Designing a minibinder against a carboxymuconolactone decarboxylase family protein from Georgenia

Target sequence: MAAERQGVSRRLMELVNVRASQLNGCARCLDEHIPRALEAGETIQRIGVLPAWRETRLFDEVERAALEITESVTQDSGHLADDDRRRLREVLGDERFSLVAWIAITINSYNRVSILSGHQPRHRD

Starting binder sequence: DNEEKIKELIKQIVEVAKKMMEMMLNGDFDLNDSSFRESYKKFDELLTELWRYVEDDELYNRVIEELDERFDEAFERFMERLRRR

The predicted pose of the binder on its target:
Amino acid sequence: MAAERQGVSRRLMELVNVRASQLNGCARCLDEHIPRALEAGETIQRIGVLPAWRETRLFDEVERAALEITESVTQDSGHLADDDRRRLREVLGDERFSLVAWIAITINSYNRVSILSGHQPRHRD
Amino acid sequence: DNEEKIKELIKQIVEVAKKMMEMMLNGDFDLNDSSFRESYKKFDELLTELWRYVEDDELYNRVIEELDERFDEAFERFMERLRRR
């Protein structure tokens, strides 16, 4: 709901959620968020290559900026060199930058909770 | 009892989240700031403690939905304050 207000679409939010969940290895979170990403307009192709997003041009400038933030929050405690932070803020604008960062912070915490709780994807026939 | 503890932890988590949001949205925010990192550590600690009281998937989902709603409300209030500046 709130994400669409600041130019962060449901699709972009789920891209952040899926990428963080891949990096943290949260199976339950992937099982929840990949279907949501597809419903929001993602494709199986884009989700399948997402771990290699830096090597392909399937993700646009805004999406790549969000993915950089997601990986920094997930793997580098949010560290960004000053030049990178300025560049990403220029691409996204301050409001989208802050919202993407918040989404990434939140999903990382939810990933840890879900993994520690032992949650598993539900079996589907 | 577990319900009272869950409610207390949710309140504490939301308060820490509001601190983090305030730091993120006040313009000079650096994700590597020591005050932010301290709050983020507390945020993680409180969420980790919360899972000790959440025993099944249905309760887990309800708790996450409540947190998301409270976070969305807080984030929107902060964004509205910034737009008025």

The site is mostly helical, and the 85-residue binder meets it with three helices and a loop. At the start, binder helix 1 lies against target Trp102, helix 2 runs past target Ile105, Ser109, Arg112 and Val113, and helix 3 stretches from target Arg28 and His119 across Tyr110 to Leu99 and Glu95. The binder loop after helix 1 reaches target Gly78 and His79.

All structures, and all judgments of whether binding rises, falls or holds steady, come from computation rather than experiment. Mutations are always in the binder, and each variant is built on and compared with the baseline, the best design so far.

Variant 1. Binder Met24 rests against target Ala101, Trp102 and Ile105. Binder Asp44 hydrogen-bonds to target Ser109 and forms a salt bridge with Arg112, while binder Glu76 grazes target Arg5 and Gln6. What follows from p.Met24Val, p.Asp44Trp and p.Glu76Asp together? Result: Predicted affinity is much lower, and no reliable bound structure emerges. Valine has less reach than methionine, and tryptophan puts a bulky ring in place of a paired charge. Either could be costly, but the mutations cannot be separated.

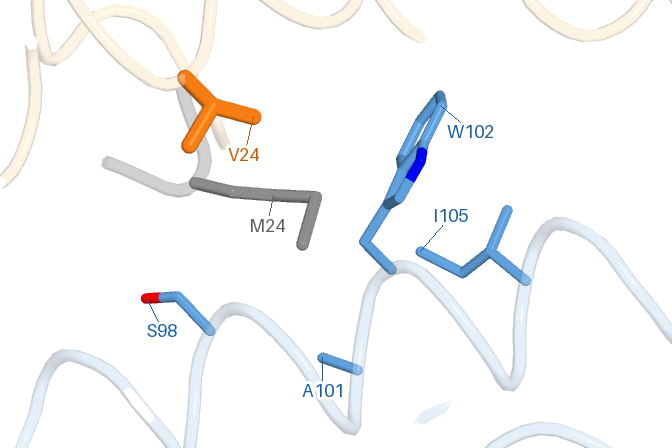
The p.Met24Val site with target Ser98, Ala101, Trp102 and Ile105; in the close-ups, old side chains are gray, new ones orange and target residues blue. These views use one predicted model apiece and draw its polar contacts as dashes; a bond that most other predictions lack is treated as absent in the text.

Variant 2. In binder helix 3, Tyr60 contacts target His119, Phe75 lies against target Leu99 and Trp102, and Arg83 brushes target Gln6 and Glu95. How do p.Tyr60Phe, p.Phe75Asn and p.Arg83Ala affect binding? Result: The trio is predicted to destabilize the complex greatly. Phe60 keeps its contact, Ala83 only skims target Glu95, and Asn75 trades its packing for a hydrogen bond to target Trp102. Binder Phe71 also leaves that tryptophan, and binder Tyr40 and Asp57 lose their bonds to target Arg112 and Arg28. A small polar residue on a hydrophobic patch is a plausible, though unproven, cause.

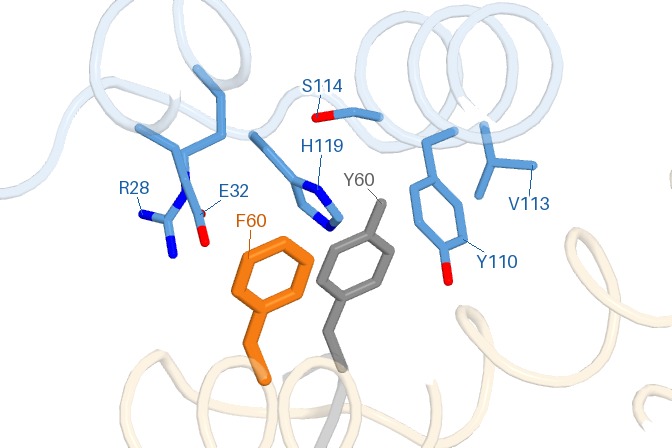
The p.Tyr60Phe site with target residues including Tyr110, Val113 and His119.

Variant 3. Binder Arg83, near the end of helix 3, has only glancing contact with target Gln6 and Glu95. What does p.Arg83Met do alone? Result: Predicted affinity is lower. Met83 settles against target Gln6, and binder Glu76 replaces Asp72 as the contact with target Ala2. Arginine may offer a useful attraction to acidic target Glu95 that neutral methionine cannot.

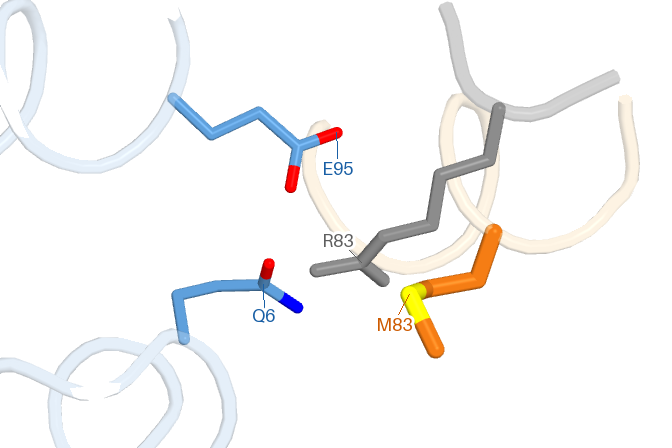
The p.Arg83Met site with target Gln6 and Glu95.

Variant 4. With binder Arg83 again at the fringe of target Gln6 and Glu95, how does p.Arg83His compare? Result: This mutation is predicted to destabilize the complex. His83 hydrogen-bonds to target Glu95, while binder Tyr40 loses its bond to target Arg112. Histidine is shorter and mostly uncharged, so this too fits a preference for a long, positive side chain.

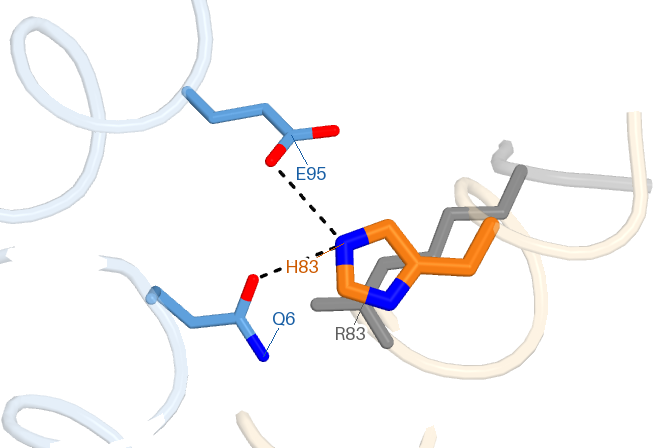
The p.Arg83His site with target Gln6 and Glu95.

Variant 5. Binder Phe75 sits on target Leu99 and Trp102. What happens when p.Phe75Tyr adds a hydroxyl to its ring? Result: Predicted affinity falls. Tyr75 stays on target Leu99 and hydrogen-bonds to the backbone of Glu95, but no longer packs against Trp102. The bond from binder Tyr40 to target Arg112 also goes. The new polar bond apparently fails to repay the lost aromatic packing.

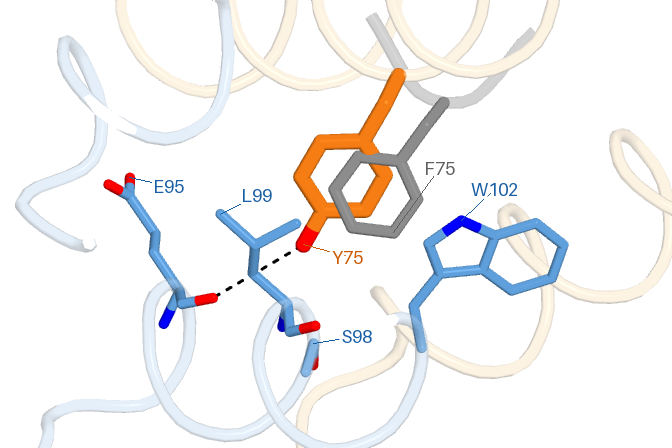
The p.Phe75Tyr site with target Glu95, Ser98, Leu99 and Trp102.

Variant 6. Binder Asn32, in the loop, touches and hydrogen-bonds to target His79. Binder Thr48, in helix 2, scarcely reaches target Leu116, and binder Tyr60 contacts target His119. What is the effect of p.Asn32Gln, p.Thr48Glu and p.Tyr60Trp? Result: Predicted affinity is higher, and all three mutations enter the baseline. Gln32 stays against target His79 but bonds to the backbone of Ser77, Glu48 packs against target Leu116, and Trp60 lies on target Val113. Each side chain is larger and may fill the space better, although none can be credited individually.

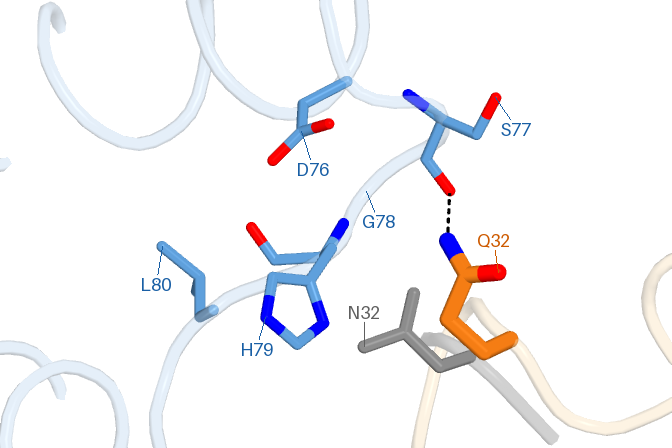
The p.Asn32Gln site with target Asp76, Ser77, Gly78, His79 and Leu80.

Variant 7. In this baseline, binder Phe75 covers target Ser98, Leu99 and Trp102, and binder Arg83 forms a salt bridge with target Glu95. How does the pair p.Phe75Val and p.Arg83Lys fare? Result: The variant has lower predicted affinity. Val75 contacts target Ala2 instead of the old patch, and Lys83 only brushes target Gln6 and Glu95. Hydrophobicity and charge are conserved, so size and shape probably matter at one or both positions.

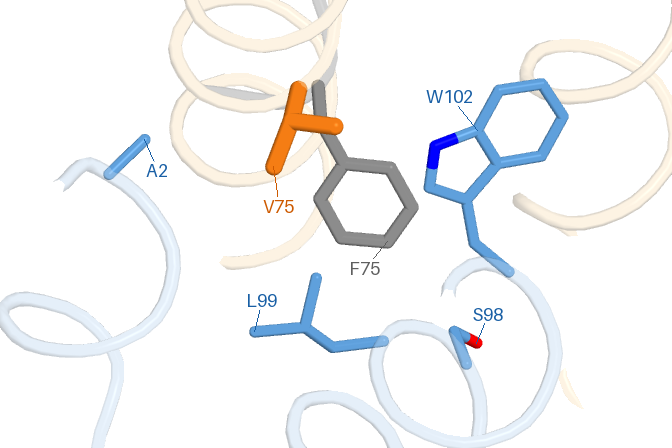
The p.Phe75Val site with target Ala2, Ser98, Leu99 and Trp102.

Variant 8. Along binder helix 3, Asp72 touches target Ala2, Met79 leans on target Glu95, and Arg83 pairs with that same glutamate. What comes of p.Asp72Val, p.Met79Tyr and p.Arg83Glu? Result: Together they are predicted to destabilize the complex. Val72 meets target Met1 and Ala2, and Tyr79 contacts target Gln6 and Glu95, hydrogen-bonding to the latter. Glu83 has no lasting contact. Replacing a salt bridge with like charges may outweigh the added packing, though the other mutations could share the blame.

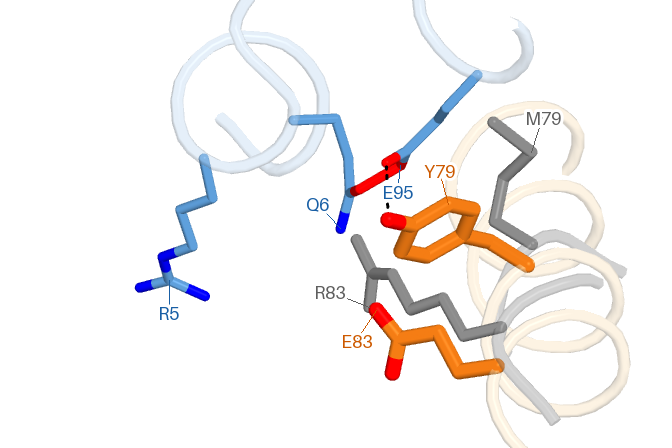
The p.Met79Tyr and p.Arg83Glu sites with target Arg5, Gln6 and Glu95.

Variant 9. Binder Leu47, in helix 2, contacts target Tyr110, and binder Met79 contacts target Glu95. Which way do p.Leu47Met and p.Met79Ala move binding? Result: The pair is predicted to stabilize the complex and is carried forward. Both residues keep their partners. Helix 1 gains contacts, with binder Met20 reaching target Ile105 and binder Met24 and Leu25 engaging target Ser98. Binder Tyr40 loses its bond to target Arg112, and binder Phe43 and Asp44 lose their packing and hydrogen bond with target Ser109. A flexible methionine, a smaller residue at 79, or both may let the helices seat differently.

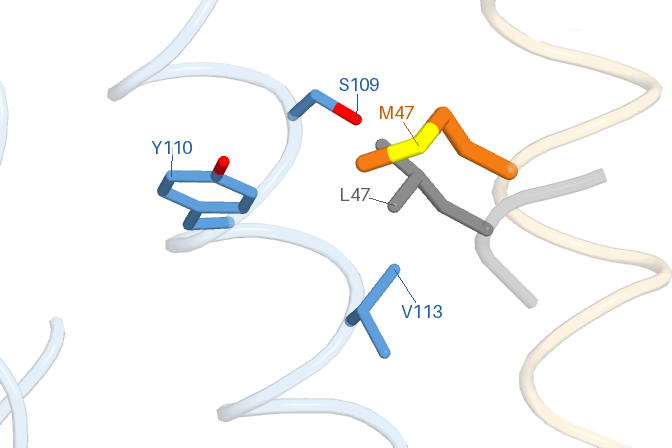
The p.Leu47Met site with target Ser109, Tyr110 and Val113.

Variant 10. Binder Asn61, in helix 3, hardly touches target Arg28. What does p.Asn61Trp bring? Result: Predicted affinity drops sharply. Trp61 packs against target Arg28 and Glu32, and binder Asp44 and Met47 engage target Ser109, but binder Glu48 loses a salt bridge with target Arg112. The contacts do not readily explain so large a drop. A bulky hydrophobic ring may suit this charged edge poorly.

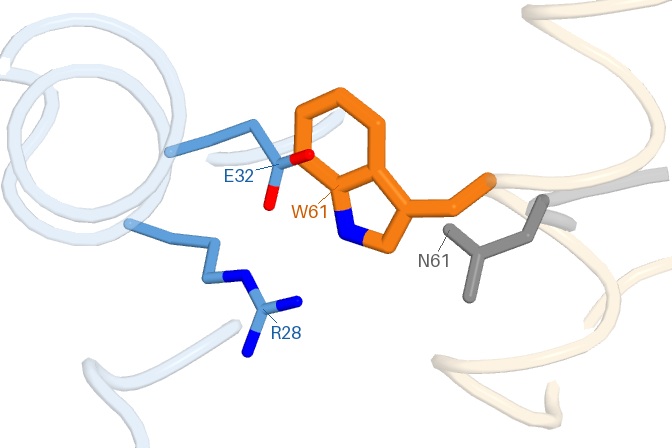
The p.Asn61Trp site with target Arg28 and Glu32.

Variant 11. Binder Asp30, in the loop, lies against target Arg85 and forms a salt bridge with it, while also sitting near the like charge of target Asp82. Binder Leu67, in helix 3, grazes target Tyr110. What do p.Asp30Ser and p.Leu67Met do? Result: They are predicted to destabilize the complex severely, leaving its arrangement uncertain. Serine removes a possible repulsion but also the salt bridge. That loss may matter, as may altered packing within the binder around Met67.

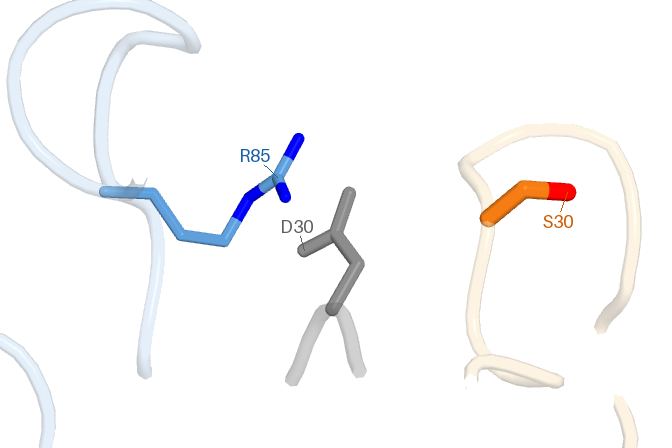
The p.Asp30Ser site with target Arg85, the variant overlaid on the baseline pose.

Variant 12. In binder helix 1, Ala17 touches target Trp102, and Met20 touches both Trp102 and Ile105. Binder Arg83 pairs with target Glu95. How do p.Ala17Gln, p.Met20Tyr and p.Arg83Glu fare? Result: Predicted affinity is far lower, with no dependable placement of the binder. Two larger, more polar side chains could crowd target Trp102, while Glu83 could repel target Glu95. Their separate contributions are unknown.

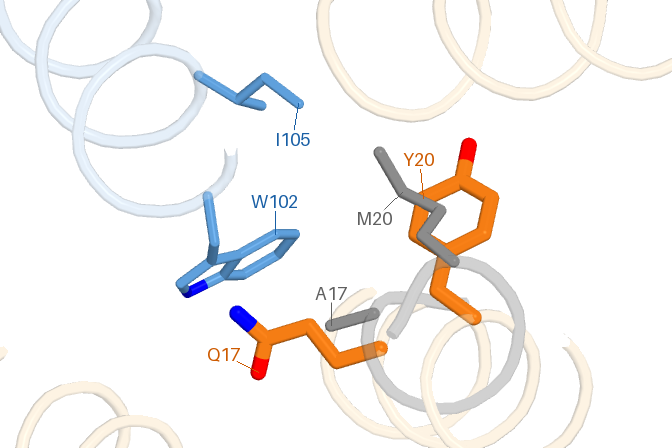
The p.Met20Tyr and p.Ala17Gln sites with target Trp102 and Ile105, the variant overlaid on the baseline pose.

Variant 13. Binder Ile64, in helix 3, rests on target Tyr110. What happens when p.Ile64Lys places a charge there? Result: Predicted affinity is much higher, and Lys64 joins the baseline. It keeps the contact with target Tyr110 and adds a salt bridge with target Glu32. Binder Asp44 and Met47 engage target Ser109, while binder Glu48 loses its salt bridge with target Arg112 and binder Trp51 leaves target Val113. Lysine probably suits the spot because its hydrocarbon stem can lie on the ring while its charged tip reaches the acid.

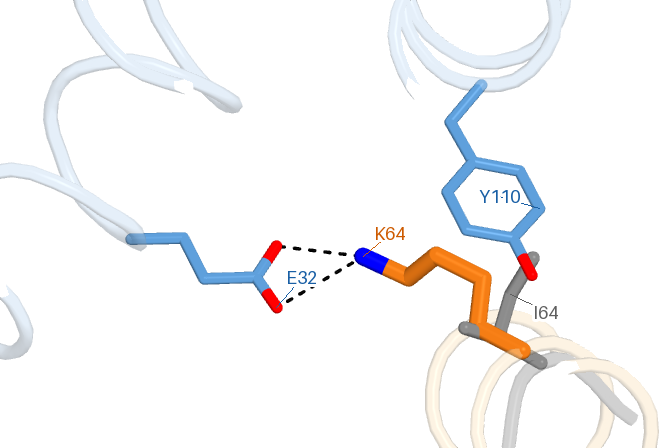
The p.Ile64Lys site with target Glu32 and Tyr110.

Variant 14. Binder Tyr40 contacts target Ile105, and binder Leu50 skims target Val113. Binder Trp60 now spans target Tyr110, Val113 and His119 and hydrogen-bonds to Ser114. What follows from p.Tyr40Asn, p.Leu50Ala and p.Trp60Tyr? Result: The set is predicted to destabilize the complex. Asn40 hardly reaches target Ile105, Ala50 has no persistent contact, and Tyr60 retains only target His119. Binder Trp51 shifts from target Leu116 and Ser117 to Tyr110 and Val113. All three side chains shrink, so lost packing is a likely cause.

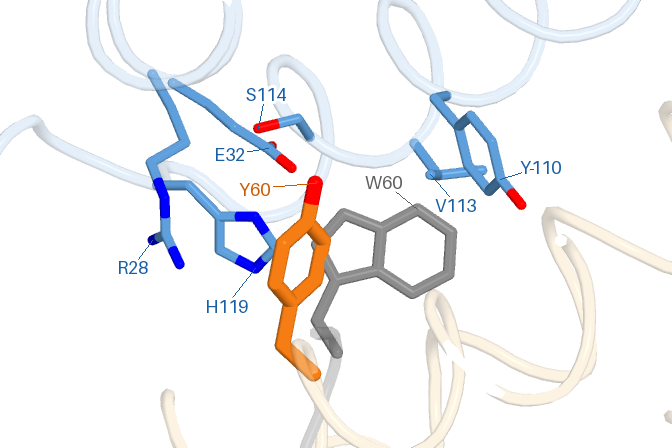
The p.Trp60Tyr site with target residues including Tyr110, Val113, Ser114 and His119.

Variant 15. Binder Met24 lies against target Ser98, Ala101 and Trp102, with a backbone hydrogen bond to Ser98. Binder Asp57 forms a salt bridge with target Arg28. What is the effect of p.Met24Leu and p.Asp57Pro? Result: Predicted affinity is essentially unchanged, and the baseline stays. Leu24 keeps the backbone bond and the contact with target Trp102, while Pro57 gives up the salt bridge and rests on target His119. Proline is often tolerated at the start of a helix, where this one sits. Both mutations may be mild, or their effects may cancel.

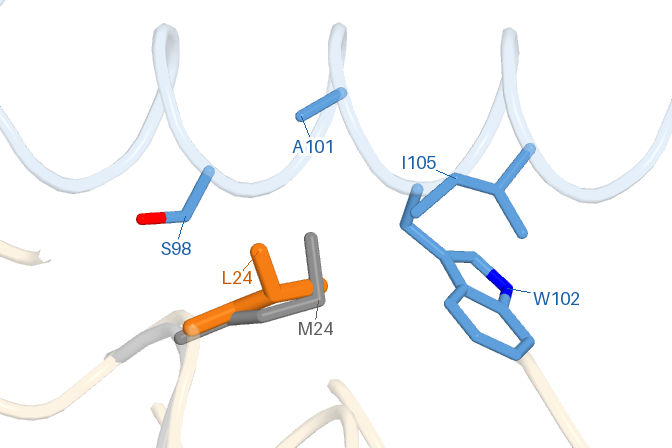
The p.Met24Leu site with target Ser98, Ala101, Trp102 and Ile105.

Variant 16. Binder Leu31, in the loop, contacts target Gly78 and Ala101, while binder Arg81, in helix 3, has no regular partner on the target. How do p.Leu31Phe and p.Arg81Glu affect binding? Result: Predicted affinity is lower. Phe31 keeps the old contacts and adds target Val73 and Ile105, and Glu81 remains unengaged. Binder Glu76 gains a salt bridge with target Arg5, but binder Phe36 loses target Ile105 and binder Asp28 loses a salt bridge with target Arg85. The larger ring may displace its neighbours, although an effect of the charge reversal cannot be excluded.

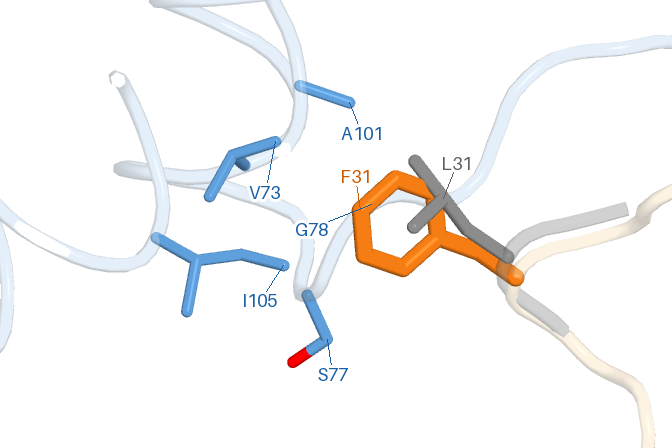
The p.Leu31Phe site with target Val73, Ser77, Gly78, Ala101 and Ile105.

The best design overall is variant 13, which carries p.Asn32Gln, p.Leu47Met, p.Thr48Glu, p.Tyr60Trp, p.Ile64Lys and p.Met79Ala. Its predicted affinity is much higher than that of the starting binder, and its interface is modelled with confidence.

Final binder sequence: DNEEKIKELIKQIVEVAKKMMEMMLNGDFDLQDSSFRESYKKFDELMEELWRYVEDDELWNRVKEELDERFDEAFERFAERLRRR

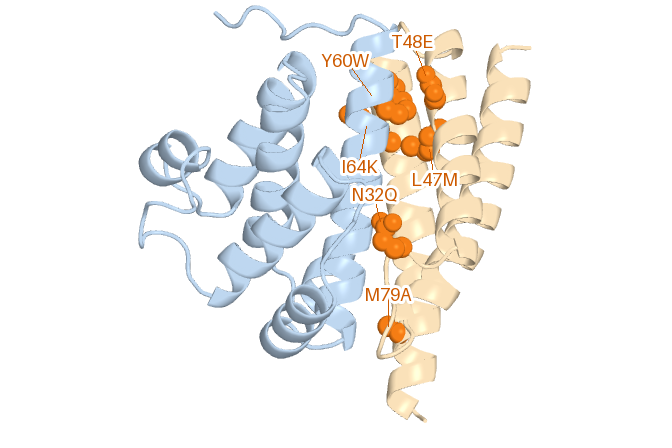
The whole final complex, with the target in pale blue, the binder in pale orange and side chains that differ from the start as orange spheres.

What does this target want from a binder? The predictions favor a hydrophobic centre, with binder Ala17, Met20, Met21, Met24, Phe43 and Phe71 around target Trp102, and binder Phe36 and Tyr40 on target Ile105. Beside target Leu99, phenylalanine is preferred at binder position 75. Around target Tyr110, the clearest preference is for binder Lys64, which combines packing with a salt bridge to target Glu32. Binder Trp60 and Met47 also cover this region, although they, like Gln32, Glu48 and Ala79, are supported only in combination. At the edges, the predictions favor binder Arg83 facing target Glu95 and, less certainly, acidic binder residues at 28 and 30 near target Arg85.

The predictions argue against tryptophan at binder position 61, tyrosine at 75, and methionine or histidine at 83. More tentatively, they argue against small residues at 40, 60 and 75, an acid at 83, and extra bulk at 17, 20, 31 and 44. A new contact is not enough on its own, since several variants gain one and still have lower predicted affinity.